# Fitting a two-helix minibinder to a mannitol enzyme IIA

The target is the mannitol-specific phosphotransferase enzyme IIA component from Spiroplasma.

Target sequence: MKLKEENIFLNIDLKNKEEVFEFLEEKLISLNLGNKEFIESMKSRDKKASVALGNYLALPHCEYEFSKKIKKSNLIIIKLKEKLIWDGSEILFVICLISSNDEQMDILANIGISFSDDDEVLNLFNTVKDAKQIIEFIEEED

The binder is a 64-residue minibinder with two helices.

Starting design: QKKKKKLKESIKKFLRALLYFLKKAYKEFKKEAEEEGDEEVVELAEDFIEQAIKVIFKEKRKLR

Here is the predicted structure of the unmutated complex.
């Protein structure tokens, strides 16, 4: 799976997770990556166990049964303008995972490894100027 | 400062190793569970991987 610059959005001003899901719905539709049912599945999944993983990262993804319908994996990445509180956690990046059930856990784990150093995540947030820097951060493992 | 960097590298290596084995076990478990029609257990295994990440993110902050 390749990260695409067109799926990466910088300095987006969102106040809470409800606004994040609204933004994601708009982008999923405009990018032809999903529909309203996909968003509803992600909201349902977040209610079962918060997708705010820590280290300033929220990782919205759909329920297992919905993931069986997805054939091609994509990411939508949001670098927020300002921190957002998601279920008590400070969030600076939102990574929406659009993935088949065969790839979902692999991709989720790799992103978790990339975001494992909170000082590096904060530094990325404070210095990032373009989407390529985010792609490098995720695709480069130490 | 070197000690903090070395600790962070060790935590990252541990997380990478842990997730590698969990993903491998998950894939084998998922294959068998789907063949038996017991997909509810697959969802449980997915939750476990996510919780492992959350725990390591939380515990790392305590070590600082």
């Amino acid at each position: 799976m390749k990260l695409k610059e067109e799926n990466i959005f910088l300095n987006i001003d969102l106040k809470n997770k409800e606004e994040v899901f609204e933004f994601l719905e708009e982008k999923l539709i405009s990018l032809n990556l999903g529909n309203k049912e996909f968003i509803e599945s992600m909201k349902s999944r977040d209610k079962k166990a918060s997708v705010a993983l820590g280290n300033y990262l929220a990782l919205p993804h759909c329920e297992y049964e919905f993931s069986k319908k997805i054939k091609k994996s994509n990411l939508i990445i949001i670098k927020l303008k300002e921190k957002l509180i998601w279920d008590g956690s400070e969030i600076l990046f939102v990574i929406c995972l659009i993935s088949s059930n065969d790839e979902q856990m692999d991709i989720l784990a790799n992103i978790g490894i990339s975001f494992s150093d909170d000082d590096e995540v904060l530094n990325l947030f404070n210095t990032v100027k373009d989407a390529k820097q985010i792609i490098e951060f995720i695709e480069e493992e130490d | 400062q070197k000690k903090k960097k070395k600790l962070k590298e060790s935590i990252k290596k541990f997380l990478r190793a842990l997730l590698y084995f969990l993903k491998k076990a998950y894939k084998e478990f998922k294959k068998e569970a789907e063949e038996e029609g017991d997909e509810e257990v697959v969802e449980l295994a997915e939750d476990f991987i996510e919780q492992a990440i959350k725990v390591i993110f939380k515990e790392k902050r305590k070590l600082r």

On the target, the site runs from Y64 and K68, past R45, H61 and L53, along a helix carrying M105, D106, A109 and I113, to an acidic patch at D117 to D119. All structures and outcomes here come from computer models, and none has been checked in the lab. Each trial mutates the best design so far, called the reference, and is judged against it.

## Helix 2, from Y64 to L53

Trial 1. If E39M, K54F and F57L are applied to the binder, predicted binding drops sharply. In the reference, E39 forms a salt bridge with the target's K68, K54 hydrogen-bonds to the backbone of S50, and F57 nestles among L53, G54, N55, G112, F115 and S116. The variant cannot be placed reliably on the target. Leucine may fill the space beside those glycines less well than a flat ring, but the mutations cannot be judged separately.

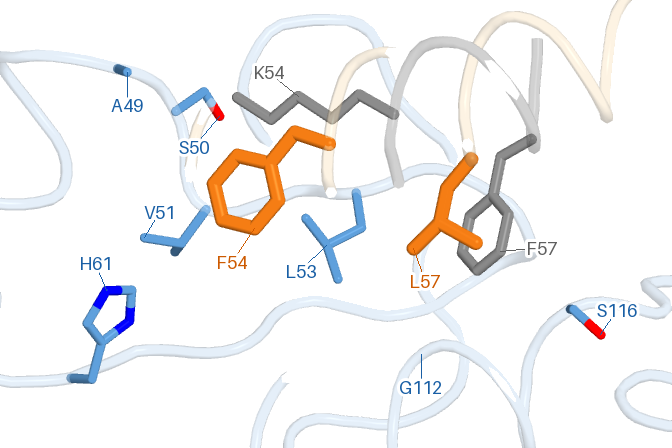
Binder mutations F57L and K54F near the target's S50, L53, G112 and S116, with old side chains in gray, new ones in orange and target residues in blue. Only one of the repeated predictions is pictured each time, with dashes for its possible hydrogen bonds; some don't hold up in repeat predictions, and the text doesn't count them.

Trial 2. The mutation is E43D, and the predicted call is weaker binding than the reference. The binder's E43 rests against the target's Y64, while the aspartate variant has no dependable bound structure. The charge is unchanged and the side chain is one carbon shorter, which suggests that reach matters here.

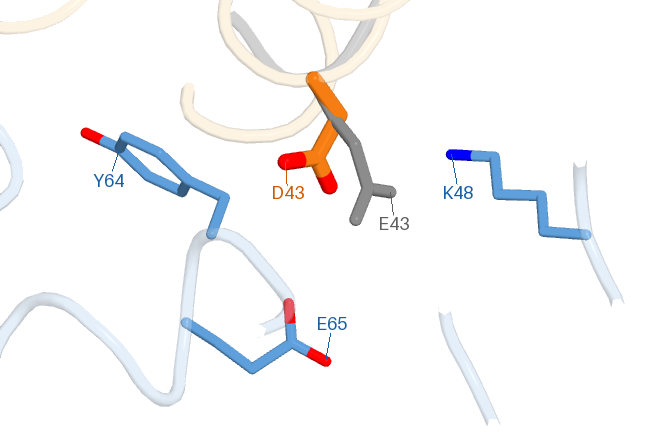
E43D beside the target's K48, Y64 and E65.

Trial 3. Predicted affinity after Y26M and E50A holds about level. Methionine touches the target's M105, as the tyrosine did. Alanine gives up E50's salt bridge with R45 and hydrogen bond to H61, and only grazes L53 and L108. Those polar bonds may barely repay the cost of pulling a carboxylate out of water, though Y26M could be masking a loss. Neither mutation is kept.

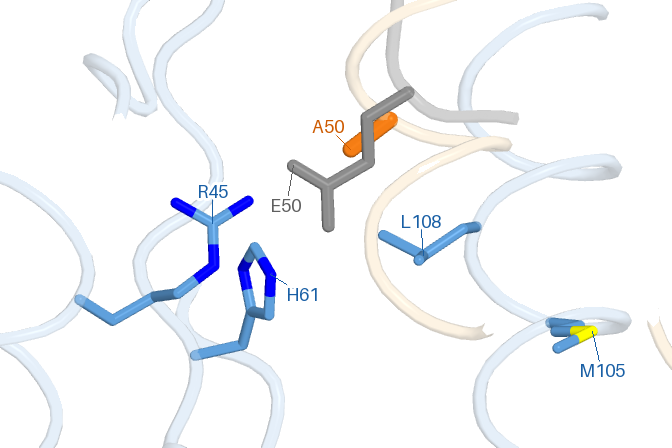
E50A among the target's R45, H61, M105 and L108.

## The acidic patch and I113

Trial 4. Against the target, the variant with K8R and K60I is predicted to perform far worse than the reference. The binder's K8 forms salt bridges with D117 and D119, and K60 hydrogen-bonds to the backbone of S116. The model finds no convincing placement for the variant. Arginine keeps the charge with a different shape, while isoleucine removes both charge and side-chain hydrogen bonding near an acidic surface. Either could contribute.

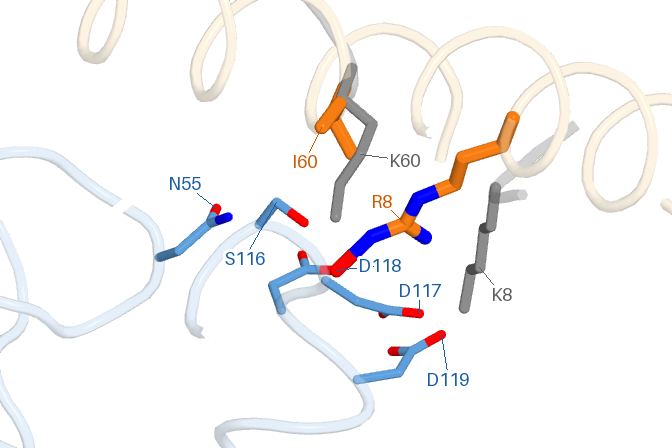
K8R and K60I near the target's S116, D117, D118 and D119.

Trial 5. The K12Y variant is expected to bind more weakly than the reference. The binder's K12 only brushes the target's I113 and S116, yet with tyrosine the bound arrangement becomes uncertain. Such light contacts do not explain the result, although losing a positive charge near an acidic region might.

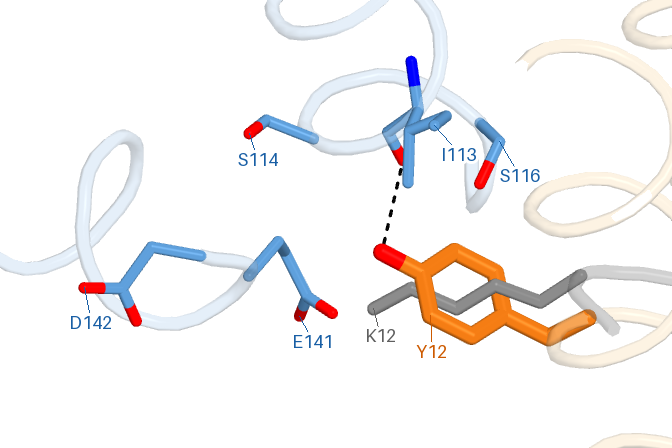
K12Y near the target's I113, S116, E141 and D142.

Trial 6. With L19P, F57N and K60N in the binder, predicted binding falls steeply. L19 normally covers the target's A109 and I113, F57 sits by G54 and G112, and K60 reaches S116. No trustworthy complex emerges for the variant. Proline tends to break a helix, and the asparagines remove an aromatic ring and a positive charge, so there are several plausible causes.

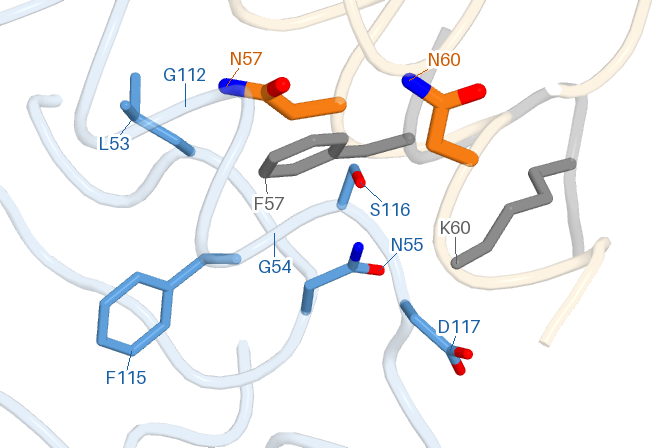
F57N and K60N, with the variant laid onto the earlier design's pose, near the target's L53, G54, G112, F115 and S116.

Trial 7. For K8R, R16L and K54A, the computed verdict is much weaker binding. In the reference, K8 pairs with the target's D117 and D119, R16 lies on I113 and pairs with E141, and K54 touches S50 and L53. The variant has no reliable position on the target. Stripping positive charge from a binder facing an acidic protein may hurt. K8R is shared with trial 4, but is never tested alone.

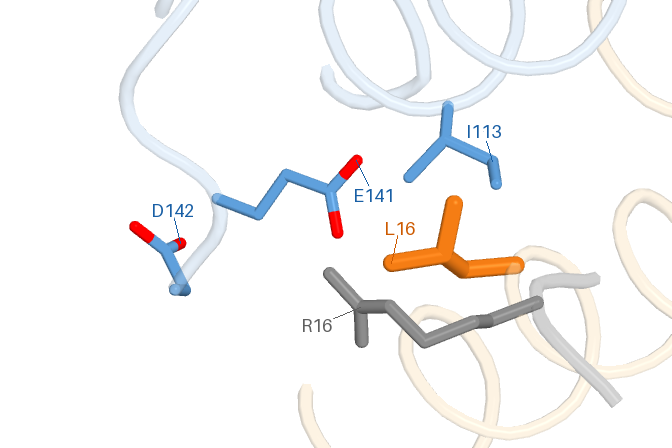
R16L, with the variant laid onto the earlier design's pose, near the target's I113, E141 and D142.

## D106, A109 and the Y64 edge

Trial 8. Modelled affinity rises following K27H. The lysine's salt bridge with the target's D106 gives way to a histidine that both hydrogen-bonds to D106 and lies against it. The binder's K23 also switches from its salt bridge with D106 to a hydrogen bond with N110. A compact ring may fit here better than a flexible lysine, whose exposed ion pair competes with water. K27H joins the reference.

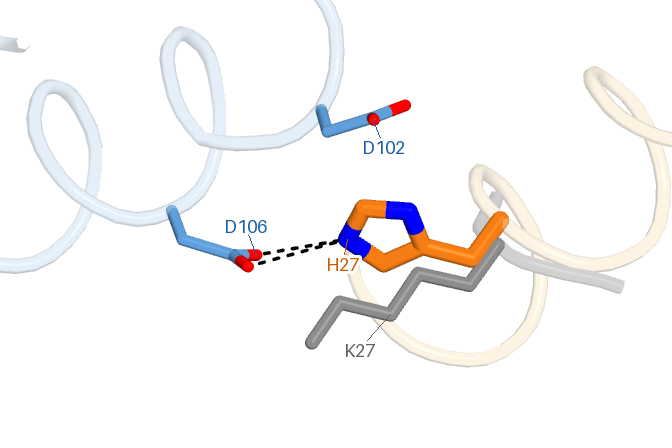
K27H beside the target's D102 and D106.

Trial 9. In the model, the E39Y variant performs about as well as the reference. Glutamate touches the target's Y64 and pairs with K68, but also sits close to the negative E65. Tyrosine keeps only the Y64 contact. Relief from repulsion may offset the lost salt bridge, and the reference stays as it is.

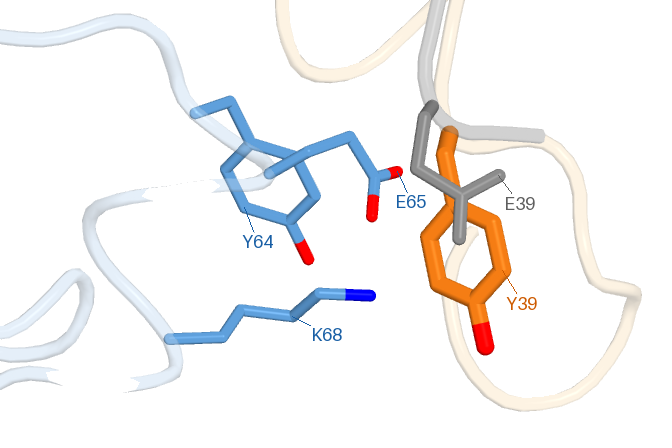
E39Y beside the target's Y64, E65 and K68.

Trial 10. A variant carrying L19D, Y26I and K54I is expected to bind far more weakly. These mutations replace the binder residues that meet A109 and I113, M105, and S50 and L53, respectively, and the model cannot settle on a complex. Aspartate at position 19 is a natural suspect because it puts a charge against nonpolar side chains, though the isoleucines may share the blame.

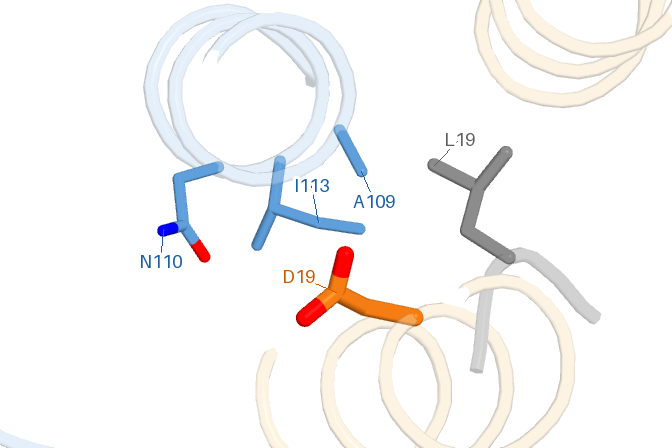
L19D facing the target's A109, N110 and I113.

Trial 11. If the binder takes E43S, predicted binding goes down. In the current reference, E43 lies against the target's Y64 and forms a salt bridge with K48. Serine loses that bridge and scarcely reaches Y64. Together with E43D, this suggests that the position needs glutamate's length, and that negative charge alone is not enough.

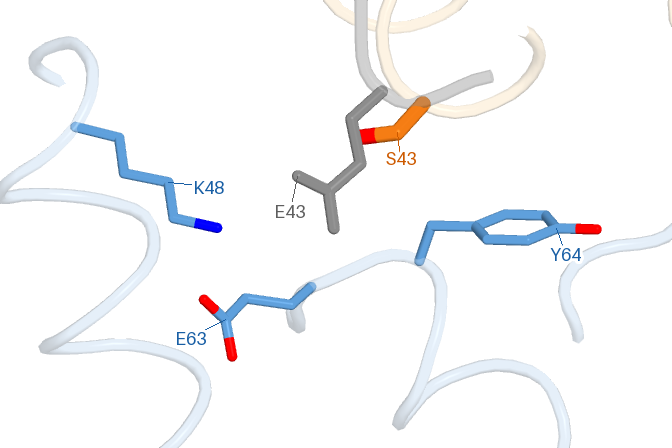
E43S near the target's K48, E63 and Y64.

## M105, H61 and the Y64 edge

Trial 12. The mutations are K23L, E34D and V42I, and the prediction is improved binding. Leucine drops K23's hydrogen bond to the target's N110, keeps its contacts with D106 and A109, and adds M105. D34 loses E34's hold on Y64 and finds no stable partner, while I42 touches Y64 as valine did. Extra nonpolar contact at position 23 is a plausible source of the gain, but it is not isolated. All three are carried forward.

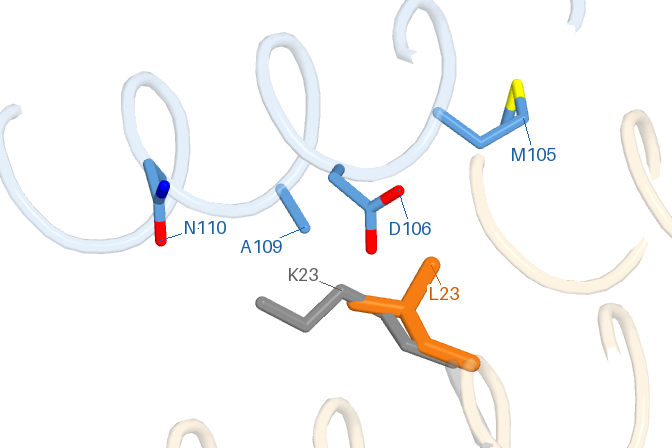
K23L against the target's M105, D106, A109 and N110.

Trial 13. Following E39Y and E50M, computed affinity increases over the reference. Y39 now lies against the target's Y64, E65 and K68, with a hydrogen bond to K68 replacing the salt bridge. M50 trades glutamate's polar bonds to R45 and H61 for close contact with L53, H61 and L108, a largely nonpolar recess that should suit methionine. The binder's D34 also engages Y64 and K68.

E39Y alone was neutral in trial 9, which makes E50M tempting to credit. However, the tyrosine's neighbors have since changed and it makes new contacts, so the gain belongs to the pair. Both enter the reference.

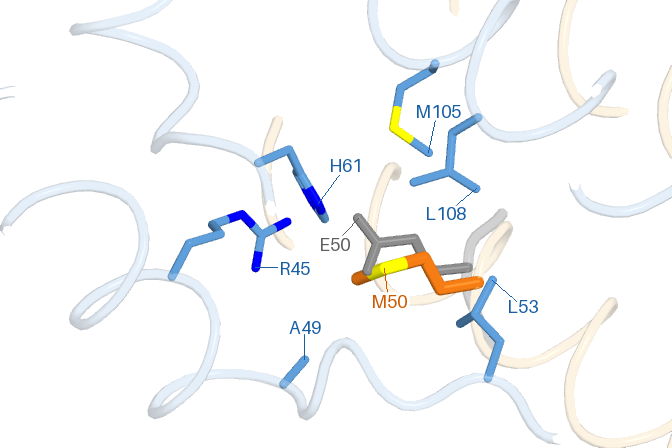
E50M among the target's R45, L53, H61 and L108.

Trial 14. Against this reference, the variant with D34Y and Y39R is predicted to do far worse. D34's hydrogen bond to the target's Y64 and salt bridge with K68 disappear, and Y34 makes no lasting contact. R39 pairs with E65, but gives up Y64 and K68 and comes near the positive K48. The binder's E43 also loses contacts with R45 and Y64. One new salt bridge here seems poor compensation for a disrupted network.

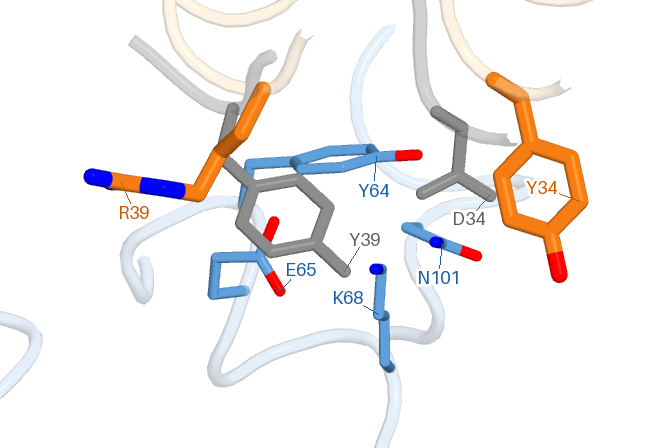
Y39R and D34Y around the target's Y64, E65, K68 and N101.

## The I113 flank and K48

Trial 15. The variant combining K12R, L15F and E43D is expected to bind less tightly than the reference. R12 leaves the target's I113 for a salt bridge with D142, and F15 fails to keep leucine's contact with I113. D43 retains a hydrogen bond to the Y64 backbone, but loses R45 and the K48 salt bridge. That agrees with the earlier shortenings at position 43, although uncovering I113 may also matter.

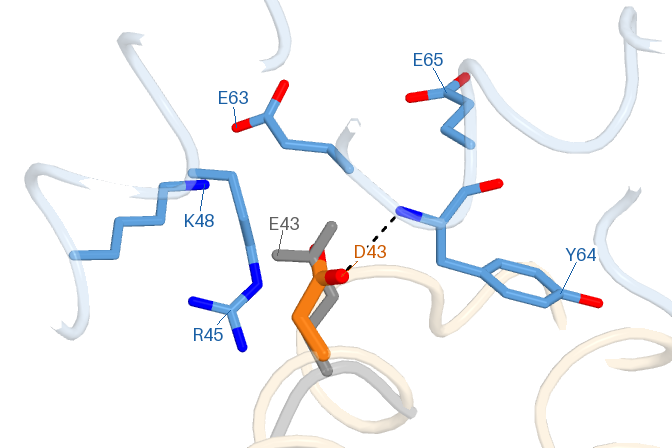
E43D near the target's R45, K48 and Y64.

Trial 16. With K3L and K12R applied, predicted binding declines. Binder position 3 has no regular contact with the target as either lysine or leucine. R12 again leaves I113, this time only skimming D142. The binder's L15 also loses I113, and K8 loses its salt bridges with D117 and D119. New contacts from Y20 and I53 evidently do not make up for this. K12R is the likelier cause, though an indirect effect of K3L is possible.

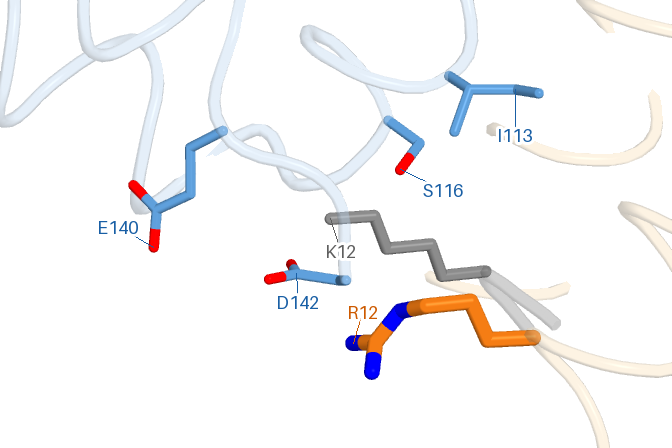
K12R near the target's I113, S116 and D142.

## The whole interface

The best design is the one from trial 13, carrying K23L, K27H, E34D, E39Y, V42I and E50M. It is predicted to bind far better than the starting design, and its interface is modelled with confidence.

Final design: QKKKKKLKESIKKFLRALLYFLLKAYHEFKKEADEEGDYEVIELAEDFIMQAIKVIFKEKRKLR

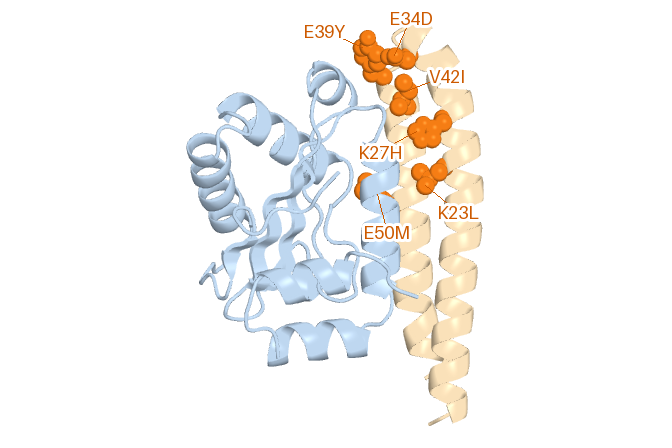
The final complex, with the target in pale blue, the binder in pale orange and side chains that differ from the start as orange spheres.

The predictions favor a nonpolar center. The binder's L15, L19 and L23 cover the target's I113, A109 and M105, with Y26 and I49 also on M105. On helix 2, M50 meets L53, H61 and L108, and aromatic F57 sits by G54, G112 and F115. Support for most of these comes from contacts and combined mutations, so their individual worth is uncertain.

Around that center, the predictions favor polar residues of the right length and shape. The clearest cases are histidine at binder position 27 against D106 and glutamate at 43, reaching K48 and Y64. D34, Y39 and I42 surround the target's Y64, with D34 and Y39 also holding K68. At the other end, K8, K60 and R64 complement the acidic patch, while K12 rests on I113.

The models argue against shortening E43 or putting tyrosine at 12. More tentatively, they disfavor arginine at 8, 12 or 39, tyrosine at 34, proline or aspartate at 19, and replacing K54, F57 or K60, all of which are tested only alongside other mutations.